# A minibinder against a Lachnospiraceae RimJ/RimL acetyltransferase

A tryptophan, the only one in the target sequence, stood on a helix at one side of the binding site. The site also took in a phenylalanine-rich loop and a strand face bearing both charged and nonpolar side chains. The target was a RimJ/RimL family protein N-acetyltransferase from Lachnospiraceae, or possibly one domain of it, and the binder was a helical miniprotein of 76 residues.

Target sequence: MNHNFVAENDKIRIKPMTDEESEQYRLLRNRKDNAPFFFTSITITKEMQRKWFEKYLCDDSQLMFSIYEKATDAFIGGVSIYGVNTKKGEAEVGRIIIDKEIASGKYYGAQSIELVSEVAKNELGLKSLYASIYSSNIPSLKAFRDAGYKDEEIKDNITKVRIEL

Starting binder: SFVLSDAELSFYERIVQAQLAILENSGDKSEKFKAMRVLQRVLRILQRGQRESGEPNPRLDELIQRTAEILVDFSN

The two are predicted to dock like this:
Amino acid sequence: MNHNFVAENDKIRIKPMTDEESEQYRLLRNRKDNAPFFFTSITITKEMQRKWFEKYLCDDSQLMFSIYEKATDAFIGGVSIYGVNTKKGEAEVGRIIIDKEIASGKYYGAQSIELVSEVAKNELGLKSLYASIYSSNIPSLKAFRDAGYKDEEIKDNITKVRIEL
Amino acid sequence: SFVLSDAELSFYERIVQAQLAILENSGDKSEKFKAMRVLQRVLRILQRGQRESGEPNPRLDELIQRTAEILVDFSN
């Protein structure tokens, strides 16, 4: 959706993803080292991303965020809140990509999850957030657990984690 | 040579539609992840058929594009 939510800590900030930043996100997603499990075999074209972004802007159940490193003012990736259910007061967190060339060893994944969790609580009034993660994706599981998410279910090599807000 | 017949294209079109129905209608994340894996495998097969064909095939090209768009729309 078109939104205006922002959040930051001392190292990173998140802001609404723009059309230009959606192109930068596409480039990161096309790199094999940033998308190990789902779409490394698919090259996402500019036209595919543009069509997706147009639909995204009209969909009030999805929020995309660009992530910036404050010290360098560099775009370093993206994260999403999606499947927003206002009746149940919950949503999913995912679509996390962090540029490993810039951000390796800096723990920006967990910090980004913390910041979007703050937005969900303070701006969206949500009661909980969840994520579904391949059980083999140890870095992603660690990032969510470090952000305070707890294991809820393991089924078919997928770990579902949740945080109460 | 790996060339996809019209019958094979019809078979893959039905698979793609079945997986799309799961993605649109299932409340089970595990079923959705399985559907996404099936679509990724179908896309690889179709792309191989496109590369090894000596000629343009608009039906194959359209199925590739549609399958890729579904994968983008439902990715986590």

All structures were computer models, and the effects on binding were predicted from them, not measured. Each trial made replacements in the incumbent, the best design up to that point.

## The strand face and the tryptophan helix

Trial 1 made K29F/V72L. Binder Lys29, in the second helix, had formed a salt bridge with target Glu92 and touched Ser132. Binder Val72, in the third helix, had rested on target Ile44 and Trp52. Predicted affinity rose sharply, and this design became the incumbent.

Phe29 spread across target Ser132, Glu153, Lys155, Ile158 and Lys160, while Leu72 kept the valine's partners and added target Met48. Long charged side chains have nonpolar stems, which probably offered the ring a useful surface. The gain could not be divided between the two replacements.

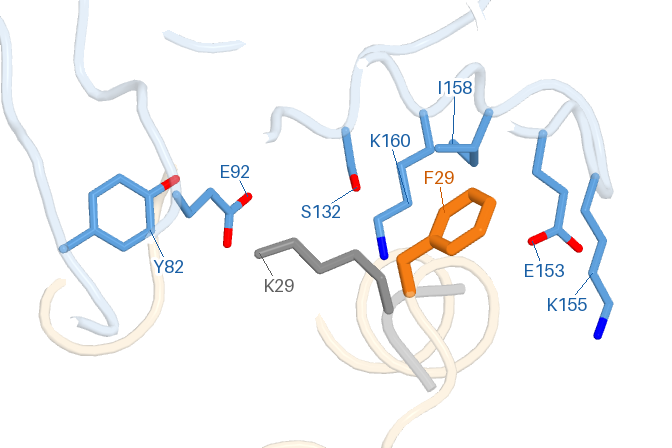
K29F, with the old side chain in gray, the new one in orange and target residues, including Glu92, Ser132, Lys155 and Ile158, in blue. Only one of the repeated predictions is pictured each time, with dashes for its possible hydrogen bonds; some don't hold up in repeat predictions, and the text doesn't count them.

Trial 2, F29K/M36L, exchanged that ring for the original lysine and replaced binder Met36, which had leaned on target Phe38. Predicted affinity fell, so the incumbent stayed. Lys29 regained target Glu92 but gave up most of the strand packing, and Leu36 found no lasting partner. This fitted a preference for a ring at position 29, although losing the methionine may also have mattered.

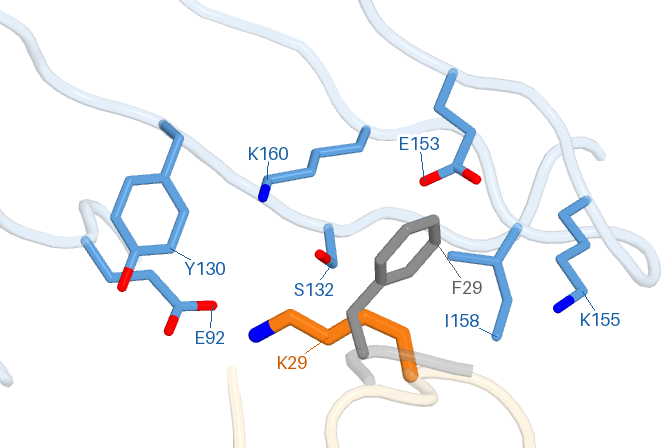
F29K beside target Glu92, Ser132, Glu153, Lys155 and Ile158.

In trial 3, F33Y added a hydroxyl to binder Phe33, which had nestled among target Phe38, Ser132, Tyr134 and Ile158. The result was a fall in predicted affinity, and phenylalanine was retained. Tyr33 still met target Tyr134 and Ile158, but touched Phe39 in place of Phe38 and Ser132. Binder Met36 and Gln40 also lost contacts with the target loop. The hydroxyl may have been hard to accommodate in this largely nonpolar spot.

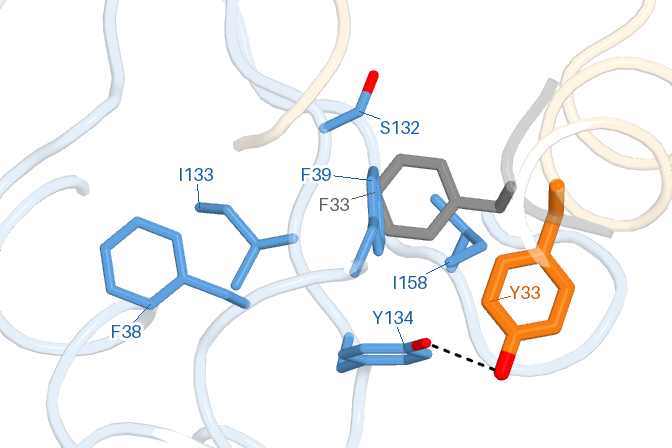
F33Y among target Phe38, Phe39, Ser132, Tyr134 and Ile158.

Trial 4 introduced K34R/L72G. Binder Lys34 had made a salt bridge with target Asp156, and Leu72 had lain against target Ile44, Met48 and Trp52. Predicted affinity fell steeply, and neither replacement was kept. The binder could not be placed reliably, leaving no new contacts to interpret. Glycine removes side-chain packing and tends to destabilize helices, which made it the likelier cause, but it was not tested alone.

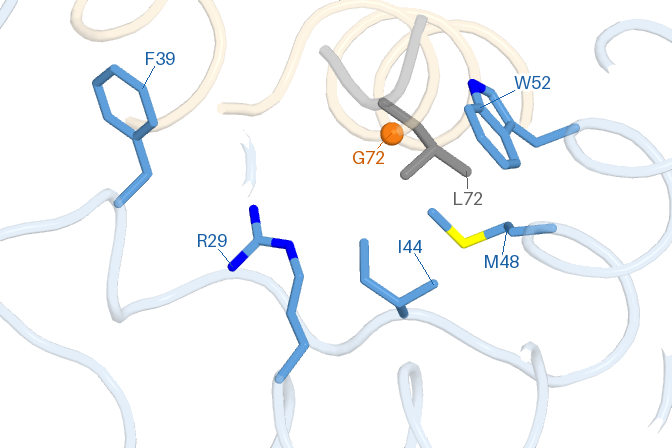
L72G with target Phe39, Ile44, Met48 and Trp52.

## The binder's tail and its contact helices

Trial 5 changed the tail with S75M/N76P. Binder Ser75 had hydrogen-bonded to target Arg29, touched Phe39 and bonded through its backbone to Arg95. Binder Asn76 had contacted target Tyr82 and the backbone of Ser132. Predicted affinity rose, and both replacements were carried forward.

Met75 lay against target Arg29 and Phe39 and kept the Arg95 bond, while Pro76 met target Phe38 and Phe39. The backbone of binder Asp73 also reached target Arg95. Together, the nonpolar residues probably suited the aromatic loop better, and proline may have restrained the tail.

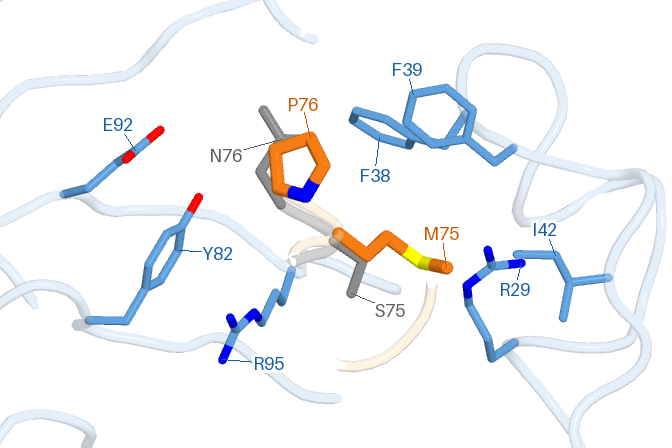
S75M/N76P near target Arg29, Phe38, Phe39, Tyr82 and Arg95.

Trial 6 applied S30W/Q40V to the second helix. Binder Ser30 had touched target Lys155 and hydrogen-bonded to Asp156, while binder Gln40 had bonded to target Ser41. A large fall in predicted affinity left the incumbent in place. Trp30 engaged target Glu153, Lys155 and Ile158, and Val40 touched target Phe39, but both earlier hydrogen bonds disappeared. Binder Asp28 lost its salt bridge to target Lys155, and Phe29 lost part of its packing. The tryptophan may have competed with its own neighbors, though the valine could have shared the blame.

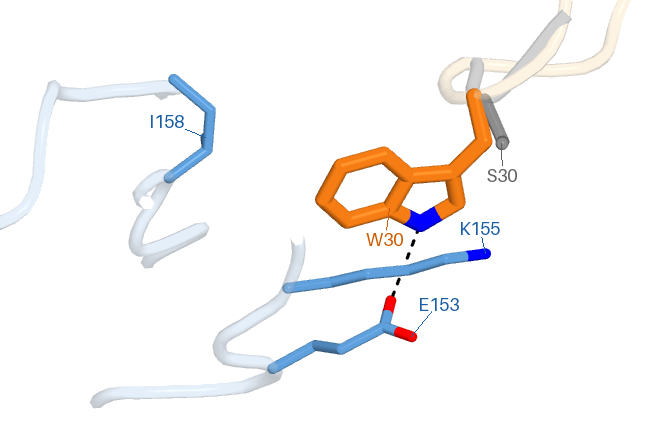
S30W with target Glu153, Lys155 and Ile158, the old binder superimposed on the new pose.

Trial 7, F29H/E69A, altered the binder's ring on the strand face and removed the salt bridge from binder Glu69 to target Lys51. Predicted affinity held about level, and the incumbent remained. His29 hydrogen-bonded to target Ser132 and touched Lys160, whereas Ala69 only grazed target Trp52. Unless opposing effects cancelled, a smaller polar ring could serve at position 29 and the Lys51 bridge was dispensable.

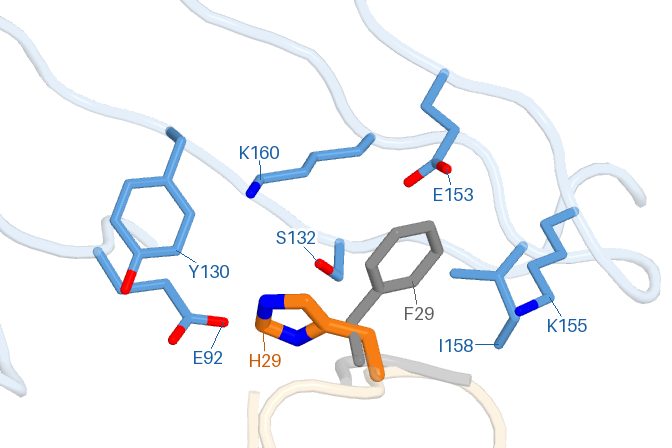
F29H beside target Ser132, Glu153, Ile158 and Lys160.

In trial 8, R37A shortened binder Arg37, a second-helix residue that had merely brushed target Tyr134. There was little change in predicted affinity, and the replacement was not adopted. Ala37 made no persistent contact, consistent with a position at the margin of the interface.

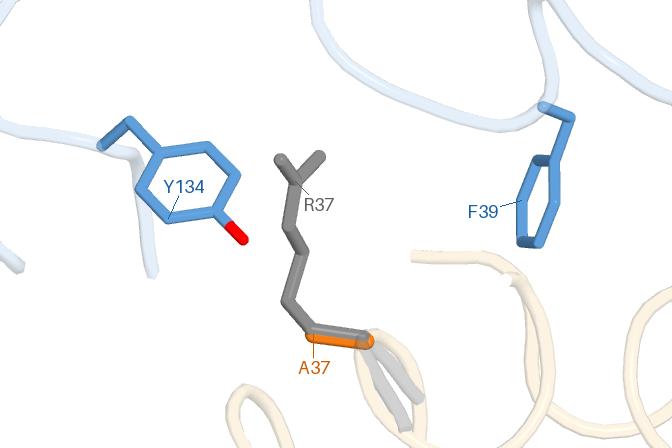
R37A near target Phe39 and Tyr134.

Trial 9 made M36F/M75D. In this incumbent both binder methionines had touched target Phe39, and Met75 had also met target Arg29. Predicted affinity fell, and both methionines stayed. Phe36 had no stable partner, while Asp75 formed a salt bridge with target Arg29 but left Phe39. The new charge pair apparently did not repay the packing lost at the two positions.

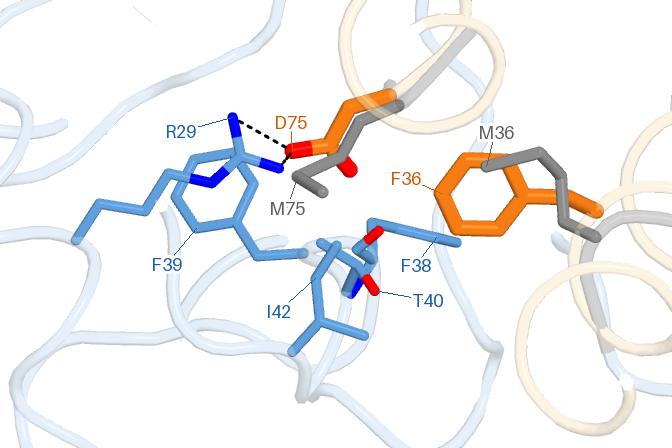
M36F/M75D with target Arg29, Phe38, Phe39 and Thr40.

Trial 10, A68K/M75E, replaced binder Ala68, which had sat against target Met48, along with the same tail methionine. With this pair predicted affinity fell, leaving the incumbent unchanged. Lys68 still touched target Met48. Glu75 formed a salt bridge with target Arg29, hydrogen-bonded to Thr40 and touched Phe38, but not Phe39. Stripping water from a carboxylate beside aromatic rings may have cost more than these polar contacts returned.

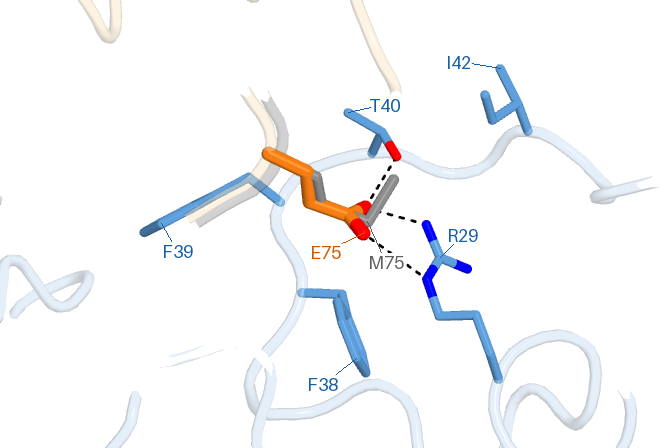
M75E among target Arg29, Phe38, Phe39 and Thr40.

Trial 11 combined R37A/A68K, at binder positions that had skimmed target Tyr134 and rested on target Met48, respectively. Predicted affinity was essentially unchanged, and the incumbent stood. Ala37 made no regular contact, and Lys68 preserved the packing. Since R37A alone had also been neutral, the lysine appeared tolerated, pointing to M75E as the cause of the fall in trial 10.

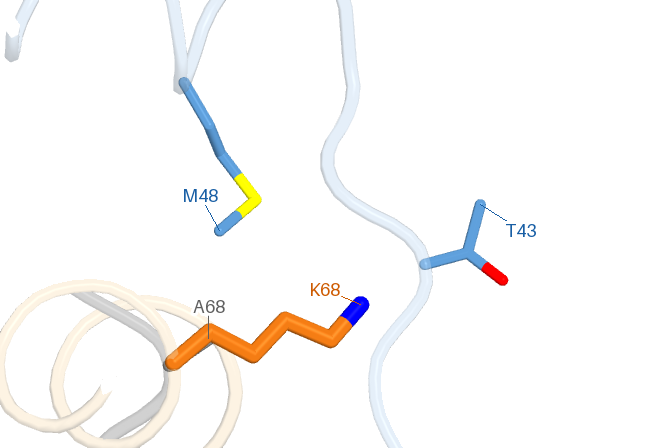
A68K beside target Thr43 and Met48.

## Around target Trp52 and the aromatic loop

Trial 12 made D73N at the end of the third helix. Binder Asp73 had formed a salt bridge with target Lys55 and a backbone hydrogen bond to Arg95. Predicted affinity rose, making this the new incumbent.

Asn73 kept the backbone bond and hydrogen-bonded to target Trp52 and Gln62. An amide can both donate and accept hydrogen bonds, which probably suited this pair better than a carboxylate did. Other contacts shifted too: binder Gln47 and Gln65 bonded to the backbones of target Thr43 and Met48, while binder Glu69 lost its bridge to target Lys51.

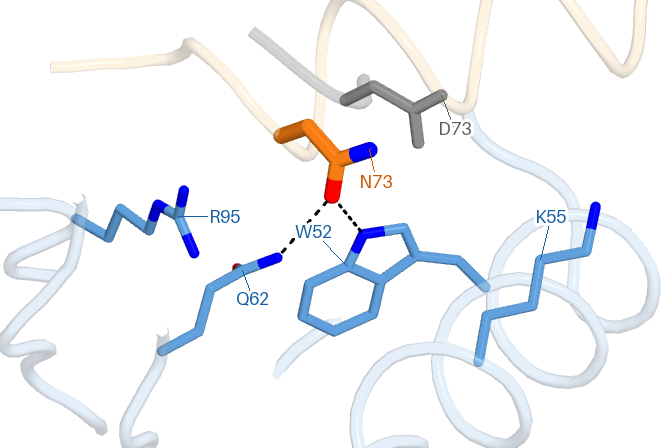
D73N with target Trp52, Lys55, Gln62 and Arg95.

In trial 13, Q40W replaced binder Gln40, which now lay against target Phe38 and hydrogen-bonded to both its backbone and Ser41. Predicted affinity fell, and glutamine was kept. Trp40 covered target Phe39, Ser41 and Ile42 and still bonded to Ser41, but the Phe38 contacts were gone. Added bulk seemed a poor substitute for an amide that fitted the loop.

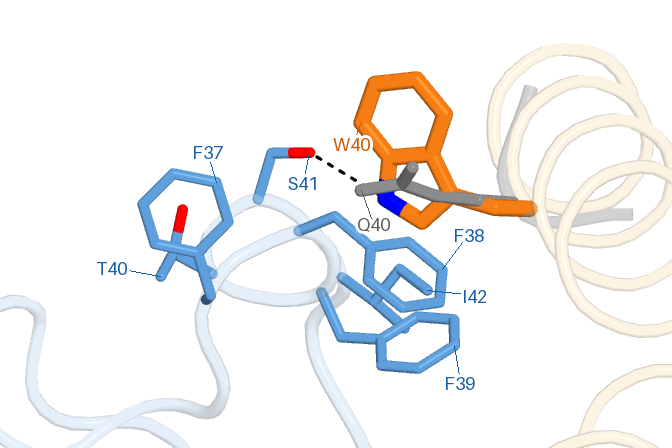
Q40W along target Phe38, Phe39, Ser41 and Ile42.

Trial 14, K32R/Q40D, changed the same glutamine together with binder Lys32, which had no consistent target partner. The pair lowered predicted affinity and was set aside. Arg32 scarcely reached target Glu92. Asp40 touched target Phe39 and bonded to Ser41 but, like tryptophan, missed the Phe38 backbone. Aspartate is shorter and has no side-chain hydrogen bond donor, a plausible explanation that this paired trial could not isolate.

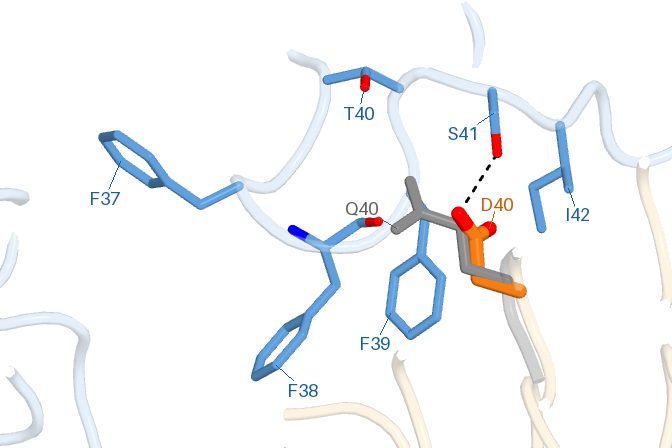
Q40D along target Phe38, Phe39, Thr40 and Ser41.

Trial 15 made N73I, replacing the binder amide that had bonded to target Trp52 and Gln62. Predicted affinity fell a long way, and Asn73 stayed. Ile73 retained only the backbone bond to target Arg95. Elsewhere, binder Glu69 lost target Trp52 and binder Gln40 lost its bond to target Ser41. Both aspartate and asparagine had found polar partners here, so the position probably needed a polar side chain.

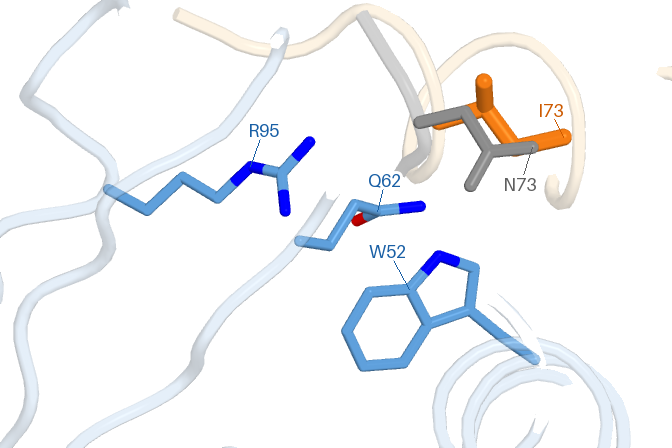
N73I beside target Trp52, Gln62 and Arg95.

Trial 16 introduced F29K/P76D. Binder Phe29 had covered the strand face from target Ser132 across to Lys160, and Pro76 had rested on target Phe38. A fall in predicted affinity meant that neither was adopted. Lys29 paired with target Glu92 and touched Ser132 and Ile158, while binder Asp28 and Ser30 lost their contacts with target Lys155. Asp76 hydrogen-bonded to target Tyr82 but sat near the like charge of Glu92. Reduced packing and repulsion could both have contributed.

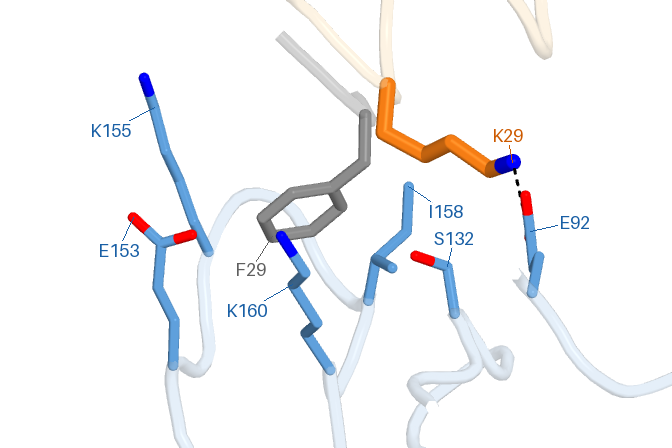
F29K among target Glu92, Ser132, Lys155, Ile158 and Lys160.

## The whole interface

The best design overall came from trial 12 and carried K29F/V72L/D73N/S75M/N76P. Its predicted affinity was far above that of the starting binder, and its interface was modelled with confidence.

Final binder: SFVLSDAELSFYERIVQAQLAILENSGDFSEKFKAMRVLQRVLRILQRGQRESGEPNPRLDELIQRTAEILLNFMP

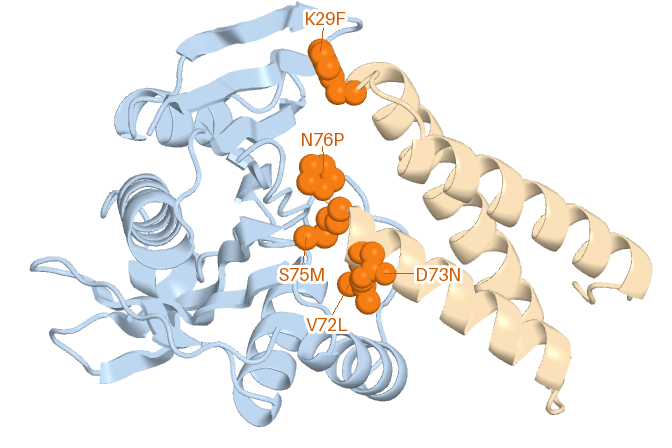
The final complex, with the target in pale blue, the binder in pale orange and the side chains changed from the start as orange spheres.

On the target's strand face, the predictions favored rings at binder positions 29 and 33. Designs with phenylalanine at 29 outranked those with lysine, and histidine appeared tolerable. At 33, phenylalanine was preferred to tyrosine. Along the aromatic loop, they favored binder Gln40 for hydrogen bonding and a nonpolar tail of Met75 and Pro76. Around target Trp52, they favored binder Leu72 for packing and Asn73 for neutral hydrogen bonds. Only positions 33, 40 and 73 had these preferences confirmed by single replacements. Binder positions 37 and 68, and perhaps 69, seemed permissive.

The predictions disfavored acidic residues in the tail, isoleucine at 73 and every tested substitute for Gln40. Designs with glycine at 72, tryptophan at 30 or a replacement for Met36 also lost predicted affinity, each alongside a second change. Overall, the models favored nonpolar packing and well-placed amides over additional salt bridges.